Biochemist: Which surface of the target, a DUF1934 domain-containing protein from Prevotellamassilia, does this nanobody cover? Here are the sequences, each numbered sequentially rather than by an antibody scheme.

Target: MKKIKIESSLLTHTEHGEERIENQTEGHCEVGEHGVRLTFDELEENRHTVWVIADGLAECRRSGDVTSRFVFVPQRMLEAPYVIHGQTLPMQLYTHALSLKLSPKGGRCEIRYTLLQGGQAVADNHLELRFTFL

Starting nanobody: QVQLAESGGGLVQPGGSLRLSCSASGGLSGINSVGWYRQAPGKQRELVASILLYREPTTNYADSVKGRFTISRDNVEKRVYLEMNNLKPEDTAVYYCNAARYLREYWGQGTQVTVSS

Here is the predicted structure of the unmutated complex.
């Protein structure tokens, strides 16, 4: 398990326009035979995040003030349960594309996906997640 | 980007009442849920009440405030309110609203509530 710097950039398009959200924190990476496991905390948000990313599959689990499990499989629509404020929101996500590129210095994951609520698209998202070994 | 603003805090005697308000820039469109949190000095922030704005509204309350606090939405003014009745010294805290819009969280700056004789 290696210490990493994690940088994320989310570009989101909704009926309210376009917004780019960028974050930076530190965490840990386990490199496995078929992918990576990333773990980090964002203490001000009371949020613990675990990513498991492999070729053709990514999973993001969050806990704390939010509880969620997002599974990204290209060309698949999957349930994406989301609990916030003690309330469950029934969401779905459709993954358009997922890539993971590794290097000796870290890695980069890109995911394009659509969020849906009640079967209706509410956001088109492009997530870039970059991690660098420290 | 959503900016949240809280108002309605202040100093009140035990047994008194206050109504907090949370407004969002651009109104409540796309906001799925609003939670009120509070943080007393030296303590962790805790959720005290929430309202789900998706489909039929559902409310939730911490045990410590049940029967005394009421969360509601006002569709005309596009605000979420926290009515706090029968206030106690242990309710003293900074109160924050948190909104989830398309699963993004936004926090307000907070409003101080002080319950003291």

Structural biologist: It covers a patch of strands and loops. The target's His85 and Gln87 meet CDR1, CDR2 and nearby framework, while CDR3 reaches hydrophobic target residues, including Phe70, Tyr82, Met91 and Leu115, and the charged Glu19 and Arg47. Every structure and binding outcome here is a prediction from a modelled interface, not a measurement.

Biochemist: Starting from that nanobody as the working design, what does G35E+Y106K do?

Structural biologist: The backbone of Gly35, in CDR1, hydrogen-bonds to target His85, and Tyr106, in CDR3, to target Glu19. Predicted affinity falls sharply. No reliable binding arrangement emerges, so there are no new contacts to read. Glutamate may crowd His85, but either replacement could be responsible.

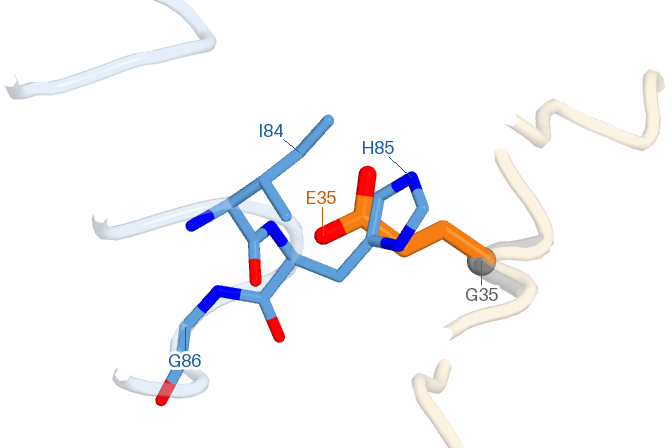
G35E laid onto the earlier design's pose beside target Ile84, His85 and Gly86, with the old side chain gray, the new one orange and target residues blue. The close-ups each come from a single predicted structure, whose polar contacts are dashed; only those that persist from model to model count as bonds in the text.

Biochemist: What about E105D?

Structural biologist: Glu105, in CDR3, forms a salt bridge with target Arg47 and rests against target Ile84. The modelled interface improves, and this becomes the working design. Aspartate keeps both contacts, while binder Asn98 gains packing against target His85 and binder Leu52 leaves target Leu89. The shorter side chain may hold the same charge with less flexibility to lose on binding.

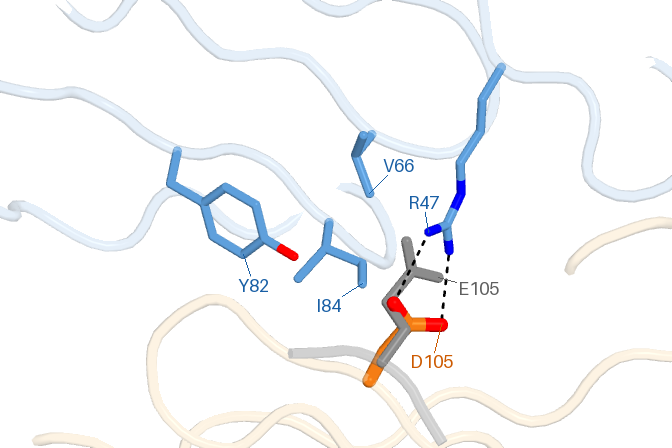
E105D with target Arg47, Val66, Tyr82 and Ile84.

Biochemist: And T59S?

Structural biologist: Thr59, in CDR2, only grazes target Gln87. Predicted affinity is essentially unchanged, so the working design stays. Serine grazes the same residue, suggesting that threonine's methyl group contributes little.

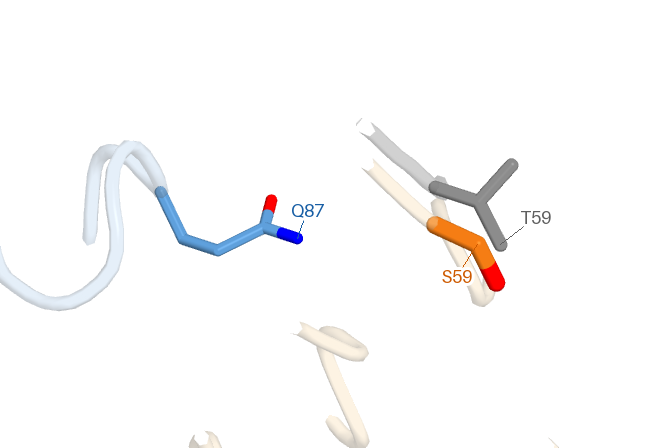
T59S with target Gln87.

Biochemist: How does S50H+I51N fare?

Structural biologist: Both lie in CDR2. Ser50 nestles against target His85 and hydrogen-bonds to its backbone and to target Gln87, which Ile51 just brushes. The modelled interface deteriorates badly. His50 presses on target Ile84 and His85 without those bonds, Asn51 has no lasting target contact, and binder Ser33 and Asn98 lose bonds to His85. The larger ring may disturb that site, though a polar residue at 51 could also unsettle the nanobody's fold.

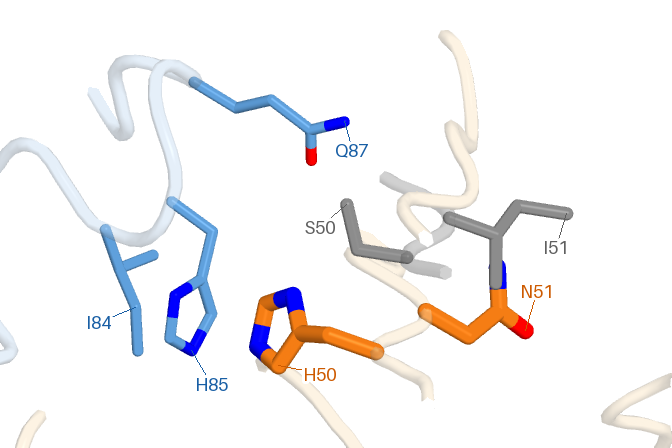
S50H+I51N with target Ile84, His85 and Gln87.

Biochemist: What happens with G35P+R55G?

Structural biologist: Gly35 makes its backbone bond to target His85, while Arg55, in CDR2, has no persistent target contact. There is a large fall in predicted affinity. Pro35 touches His85 without that bond, Gly55 stays clear of the target, and binder Ser50 loses its bonds to His85 and Gln87. Proline adds bulk and lacks a backbone NH, making it the likelier cause, although the pair is not separated.

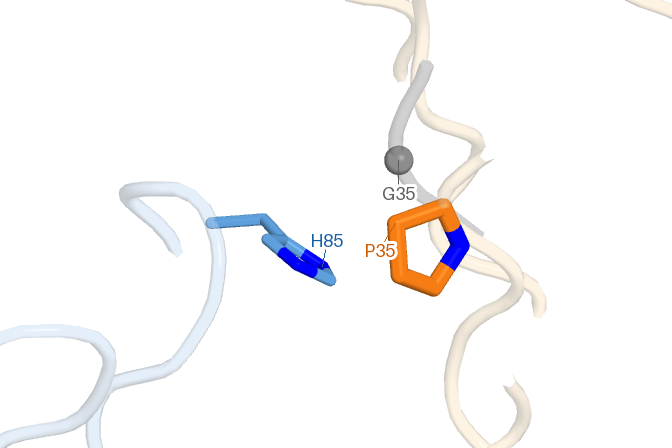
G35P with target His85.

Biochemist: And L52M+Y54G?

Structural biologist: In CDR2, Leu52 lies against target Gln87, and Tyr54 against target Pro90 and Gln117. Predicted affinity falls. Met52 keeps Gln87 and reaches target Leu89, but Gly54 loses touch with the target, and binder Arg104 loses its salt bridge to target Glu19. Removing the aromatic ring plausibly costs more than methionine adds.

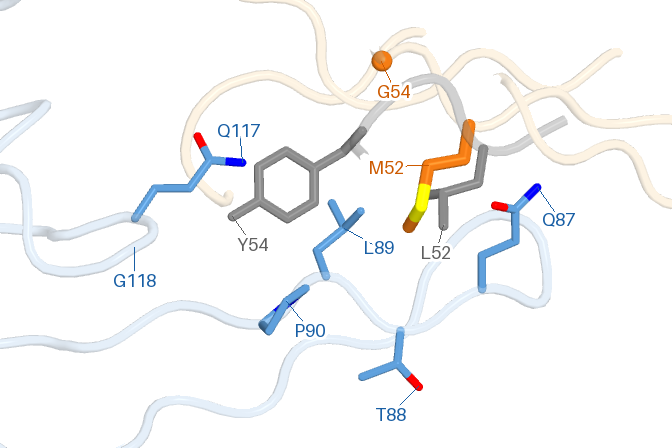
L52M+Y54G with target Gln87, Leu89, Pro90 and Gln117.

Biochemist: What comes of S33H+D105Y?

Structural biologist: Ser33, in CDR1, touches and hydrogen-bonds to target His85. Asp105 pairs with target Arg47 and contacts target Ile84. The modelled interface deteriorates severely. His33 meets Ile84 instead of His85, while Tyr105 lies against target Glu45 and Val66 and bonds to target Tyr82. These contacts apparently cannot make up for the lost salt bridge and the disturbance around His85, though each replacement's share is unknown.

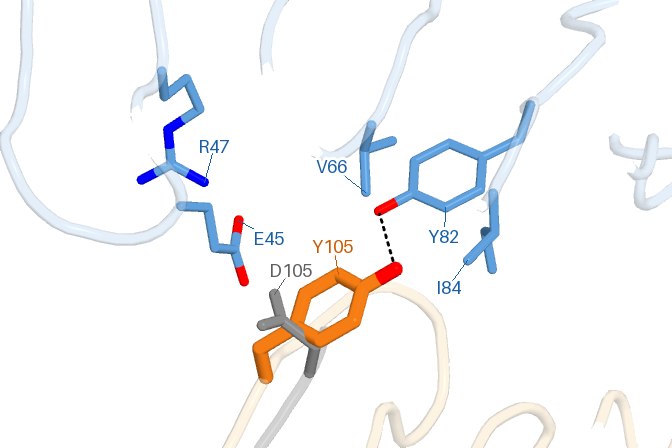
D105Y with target Glu45, Arg47, Val66, Tyr82 and Ile84.

Biochemist: How about G35T+I51T?

Structural biologist: Gly35 bonds through its backbone to target His85, and Ile51 skims target Gln87. Predicted affinity falls steeply. Thr51 still skims Gln87, but Thr35 contacts His85 without the backbone bond, and binder Ser33 and Asn98 lose bonds to that histidine too. A branched side chain at 35 may push it out of place, though Thr51 could contribute.

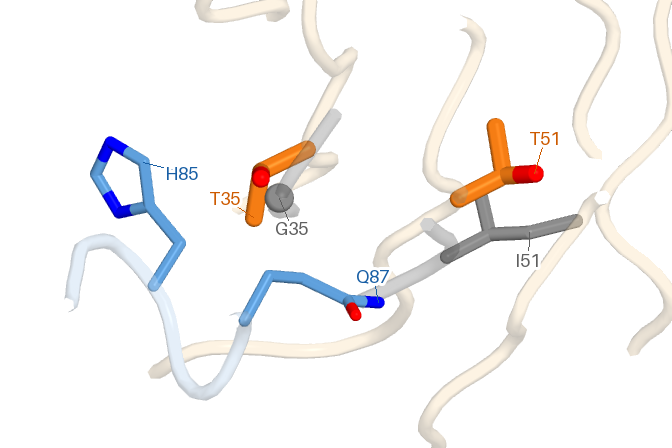
G35T+I51T with target His85 and Gln87.

Biochemist: What does S29G+S50A give?

Structural biologist: Ser29, in CDR1, now hardly meets target His16, while Ser50 bonds to target His85 and Gln87. Predicted affinity holds about level, and the working design is retained. Gly29 remains marginal. Ala50 still fits against His85, while binder Asn60 and Thr58 pick up bonds to His85 and Gln87, respectively. With neighbours able to compensate, small size at 50 may matter more than the hydroxyl.

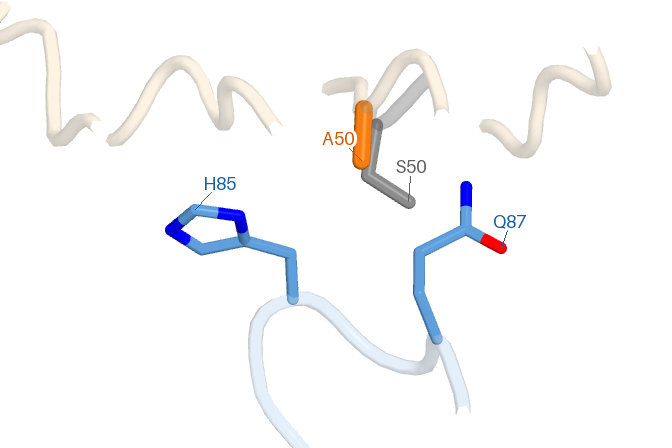
S50A with target His85 and Gln87.

Biochemist: And Y54V by itself?

Structural biologist: The ring of Tyr54 covers target Pro90 and Gln117. The modelled interface deteriorates. Valine makes only glancing contact with target Leu89 and Gln117. Aromatic rings often stack well on proline, and valine, like glycine, seems too short to supply that surface.

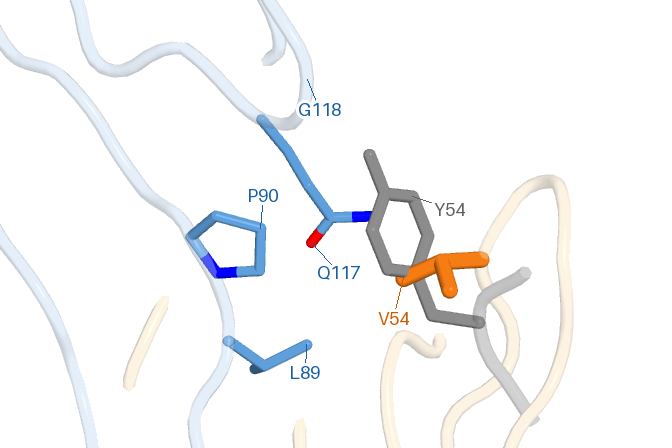
Y54V with target Leu89, Pro90, Gln117 and Gly118.

Biochemist: Where does L52P+D105I lead?

Structural biologist: Leu52 rests on target Gln87, and Asp105 contacts target Arg47 and Ile84. Predicted affinity falls a long way. Pro52 still meets Gln87, and Ile105 packs against target Glu45, Val66 and Ile84, but the salt bridge is gone and binder Asn98 loosens its hold on target His85. As with tyrosine, packing seems a poor substitute for charge at 105, although proline might also distort CDR2.

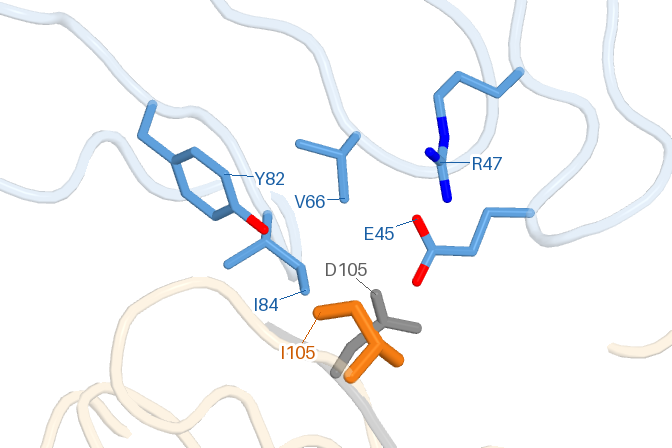
D105I with target Glu45, Arg47, Val66 and Ile84.

Biochemist: What about Y102N?

Structural biologist: Tyr102, in CDR3, sits against target Thr14 and Val122. Here the modelled interface deteriorates. Asparagine only brushes those residues and target Leu115 and Ala123, while binder Arg101 and Arg104 lose contacts with target His16 and Glu19, respectively. A small polar side chain probably cannot fill the space the ring occupies.

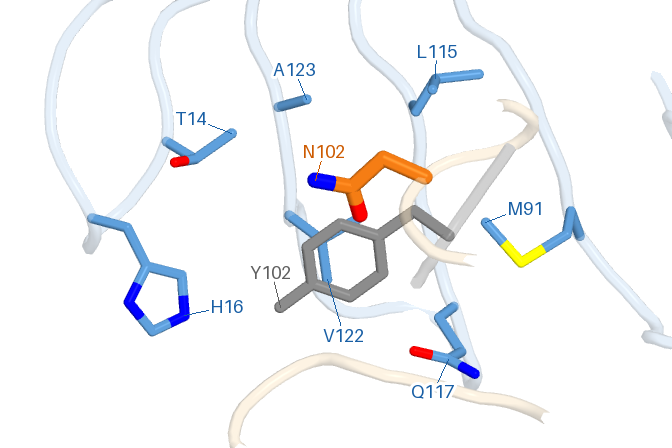
Y102N with target Thr14, His16, Leu115, Val122 and Ala123.

Biochemist: And I51L?

Structural biologist: Ile51 has just its faint contact with target Gln87. The modelled interface is much the same, and the working design stands. Leucine keeps that contact, as one might expect of a similar hydrophobic residue at a peripheral position.

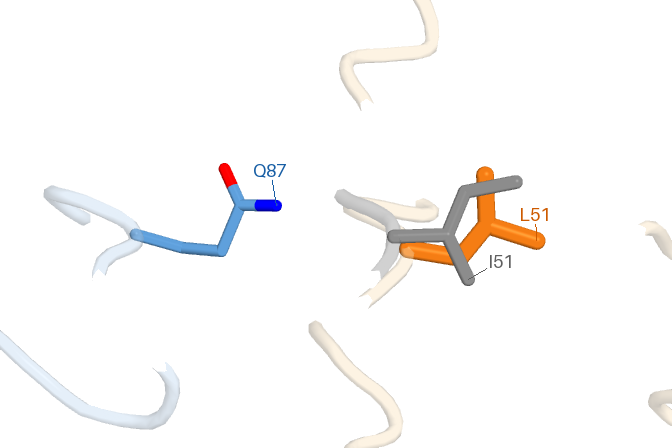
I51L with target Gln87.

Biochemist: How does S29D+L103V turn out?

Structural biologist: Ser29 grazes target His16, and Leu103, in CDR3, sits among target Phe70, Tyr82, Met91 and Leu115. Predicted affinity rises, making this the working design. Asp29 remains marginal. Val103 keeps those hydrophobic partners and restores a backbone bond to Tyr82 present in the starting nanobody. Binder Tyr102 trades target Thr14 for Gln117, and binder Arg45 and Trp107 gain bonds to target Glu44 and Glu45, respectively. Valine may seat the loop more snugly, but neither replacement can be credited alone.

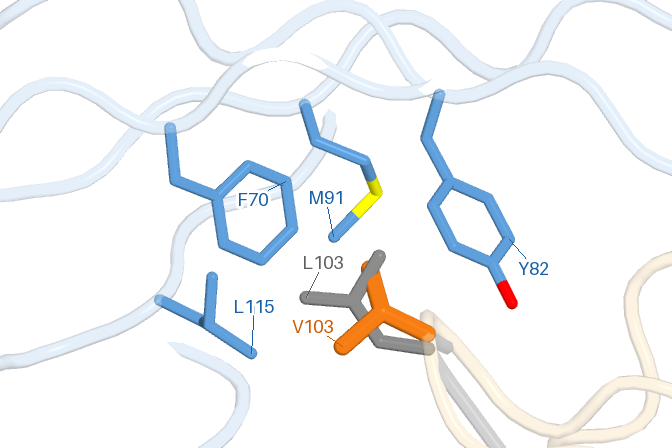
L103V with target Phe70, Tyr82, Met91 and Leu115.

Biochemist: What does L52F do?

Structural biologist: Leu52 contacts target Gln87. Predicted affinity scarcely moves, so leucine stays. Phenylalanine also reaches target Leu89, but binder Ser50 loses its bond to Gln87, and binder Arg45 its salt bridge to target Asp65. The gains and losses may cancel.

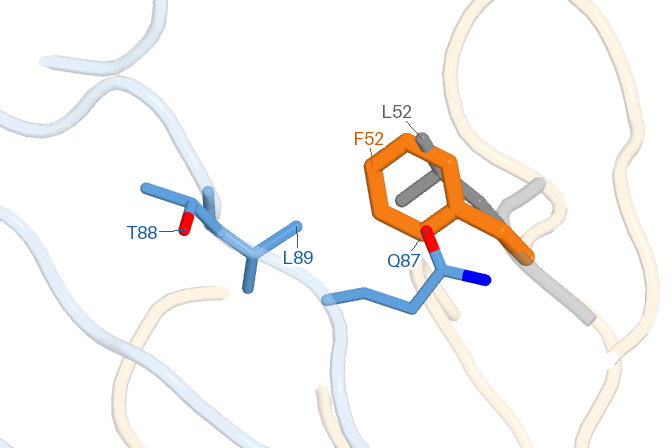
L52F with target Gln87, Thr88 and Leu89.

Biochemist: And N98S+Y102L?

Structural biologist: Asn98, in CDR3, touches target His85 and bonds to it through both backbone and side chain. Tyr102 lies against target Gln117 and Val122. The result is a fall in predicted affinity. Ser98 keeps the packing and side-chain bond but not the backbone bond, Leu102 keeps tyrosine's partners, and binder Asn32 loses its bond to Gln117. A looser grip on His85 or the smaller surface at 102 could explain it.

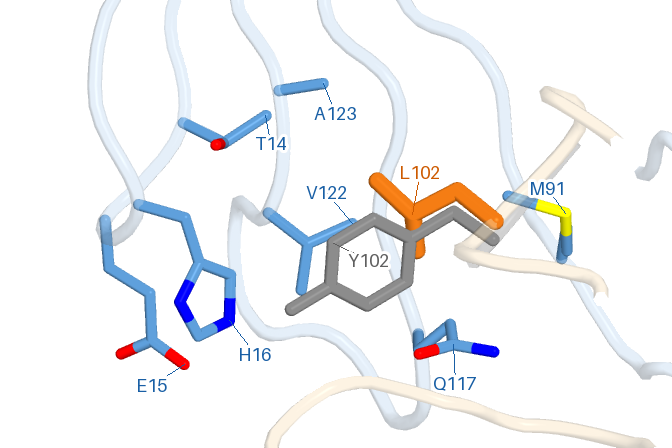
Y102L with target Thr14, His16, Gln117 and Val122.

Biochemist: What happens with G35N alone?

Structural biologist: Gly35 still makes its backbone bond to target His85. The modelled interface deteriorates drastically, and no dependable arrangement of the complex appears. This isolates position 35 and agrees with the designs carrying glutamate, proline or threonine there: His85 probably needs the room that glycine leaves.

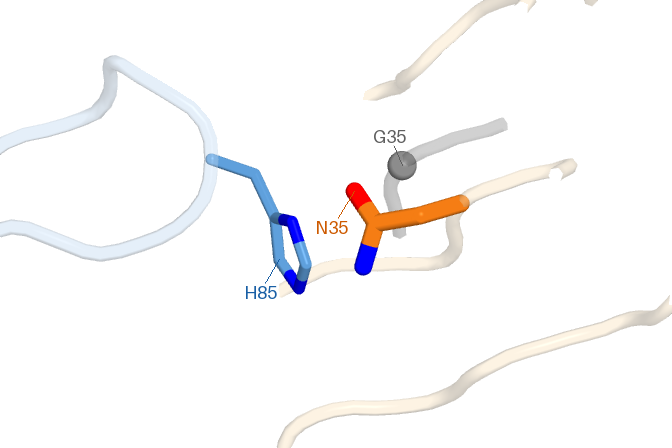
G35N with target His85.

Biochemist: How about N32D+R104L?

Structural biologist: Asn32, in CDR1, touches target Leu89 and bonds to target Gln117. Arg104, in CDR3, now only lies against target Ile21. The modelled interface improves, and both replacements enter the working design. Asp32 and Leu104 keep those same partners. Binder Tyr102 regains target Thr14 and His16, and binder Tyr106 packs against target Glu19, although the bonds to target Glu44 and Glu45 disappear. Leucine may suit the nonpolar Ile21 better than an unpaired arginine does, but Asp32 could share the credit.

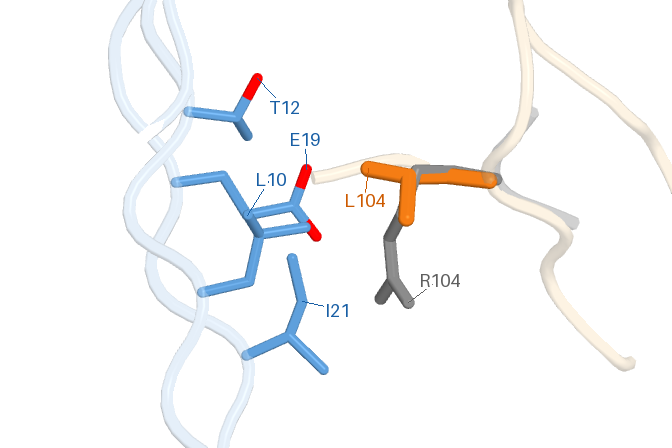
R104L with target Leu10, Thr12, Glu19 and Ile21.

Biochemist: Which design is best overall?

Structural biologist: That one, carrying S29D+N32D+L103V+R104L+E105D. Its predicted affinity is far above the starting nanobody's, and its interface is modelled with confidence.

Final nanobody: QVQLAESGGGLVQPGGSLRLSCSASGGLDGIDSVGWYRQAPGKQRELVASILLYREPTTNYADSVKGRFTISRDNVEKRVYLEMNNLKPEDTAVYYCNAARYVLDYWGQGTQVTVSS

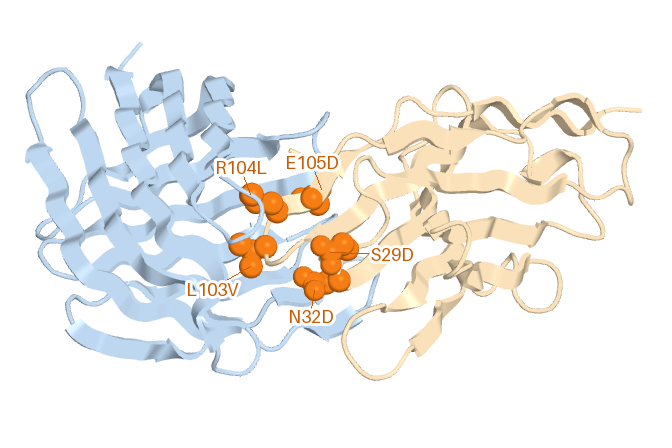
The final complex, with the target pale blue, the binder pale orange and side chains that differ from the start as orange spheres.

Biochemist: So what does this target want from a binder?

Structural biologist: The predictions favor a close, uncrowded site for target His85, built from binder Gly35, Ser33, Asn98 and a small residue at 50, lined by framework Tyr37 and Leu47. They favor aromatic rings at binder position 54, against target Pro90, and at 102, against target Val122 and its neighbours. In CDR3, they also favor a short acidic side chain at 105 for target Arg47, with compact hydrophobic residues at 103 for the cluster around target Tyr82 and at 104 for target Ile21. The support for those hydrophobic choices, as for Asp29 and Asp32, comes only from paired replacements.

Binder positions 51, 52 and 59 tolerate the conservative changes tried singly, without predicted gain. The clearest things to avoid are any side chain at 35 and loss of the ring at 54 or 102. Paired replacements also warn against bulk at 33 or 50 and against giving up the negative charge at 105.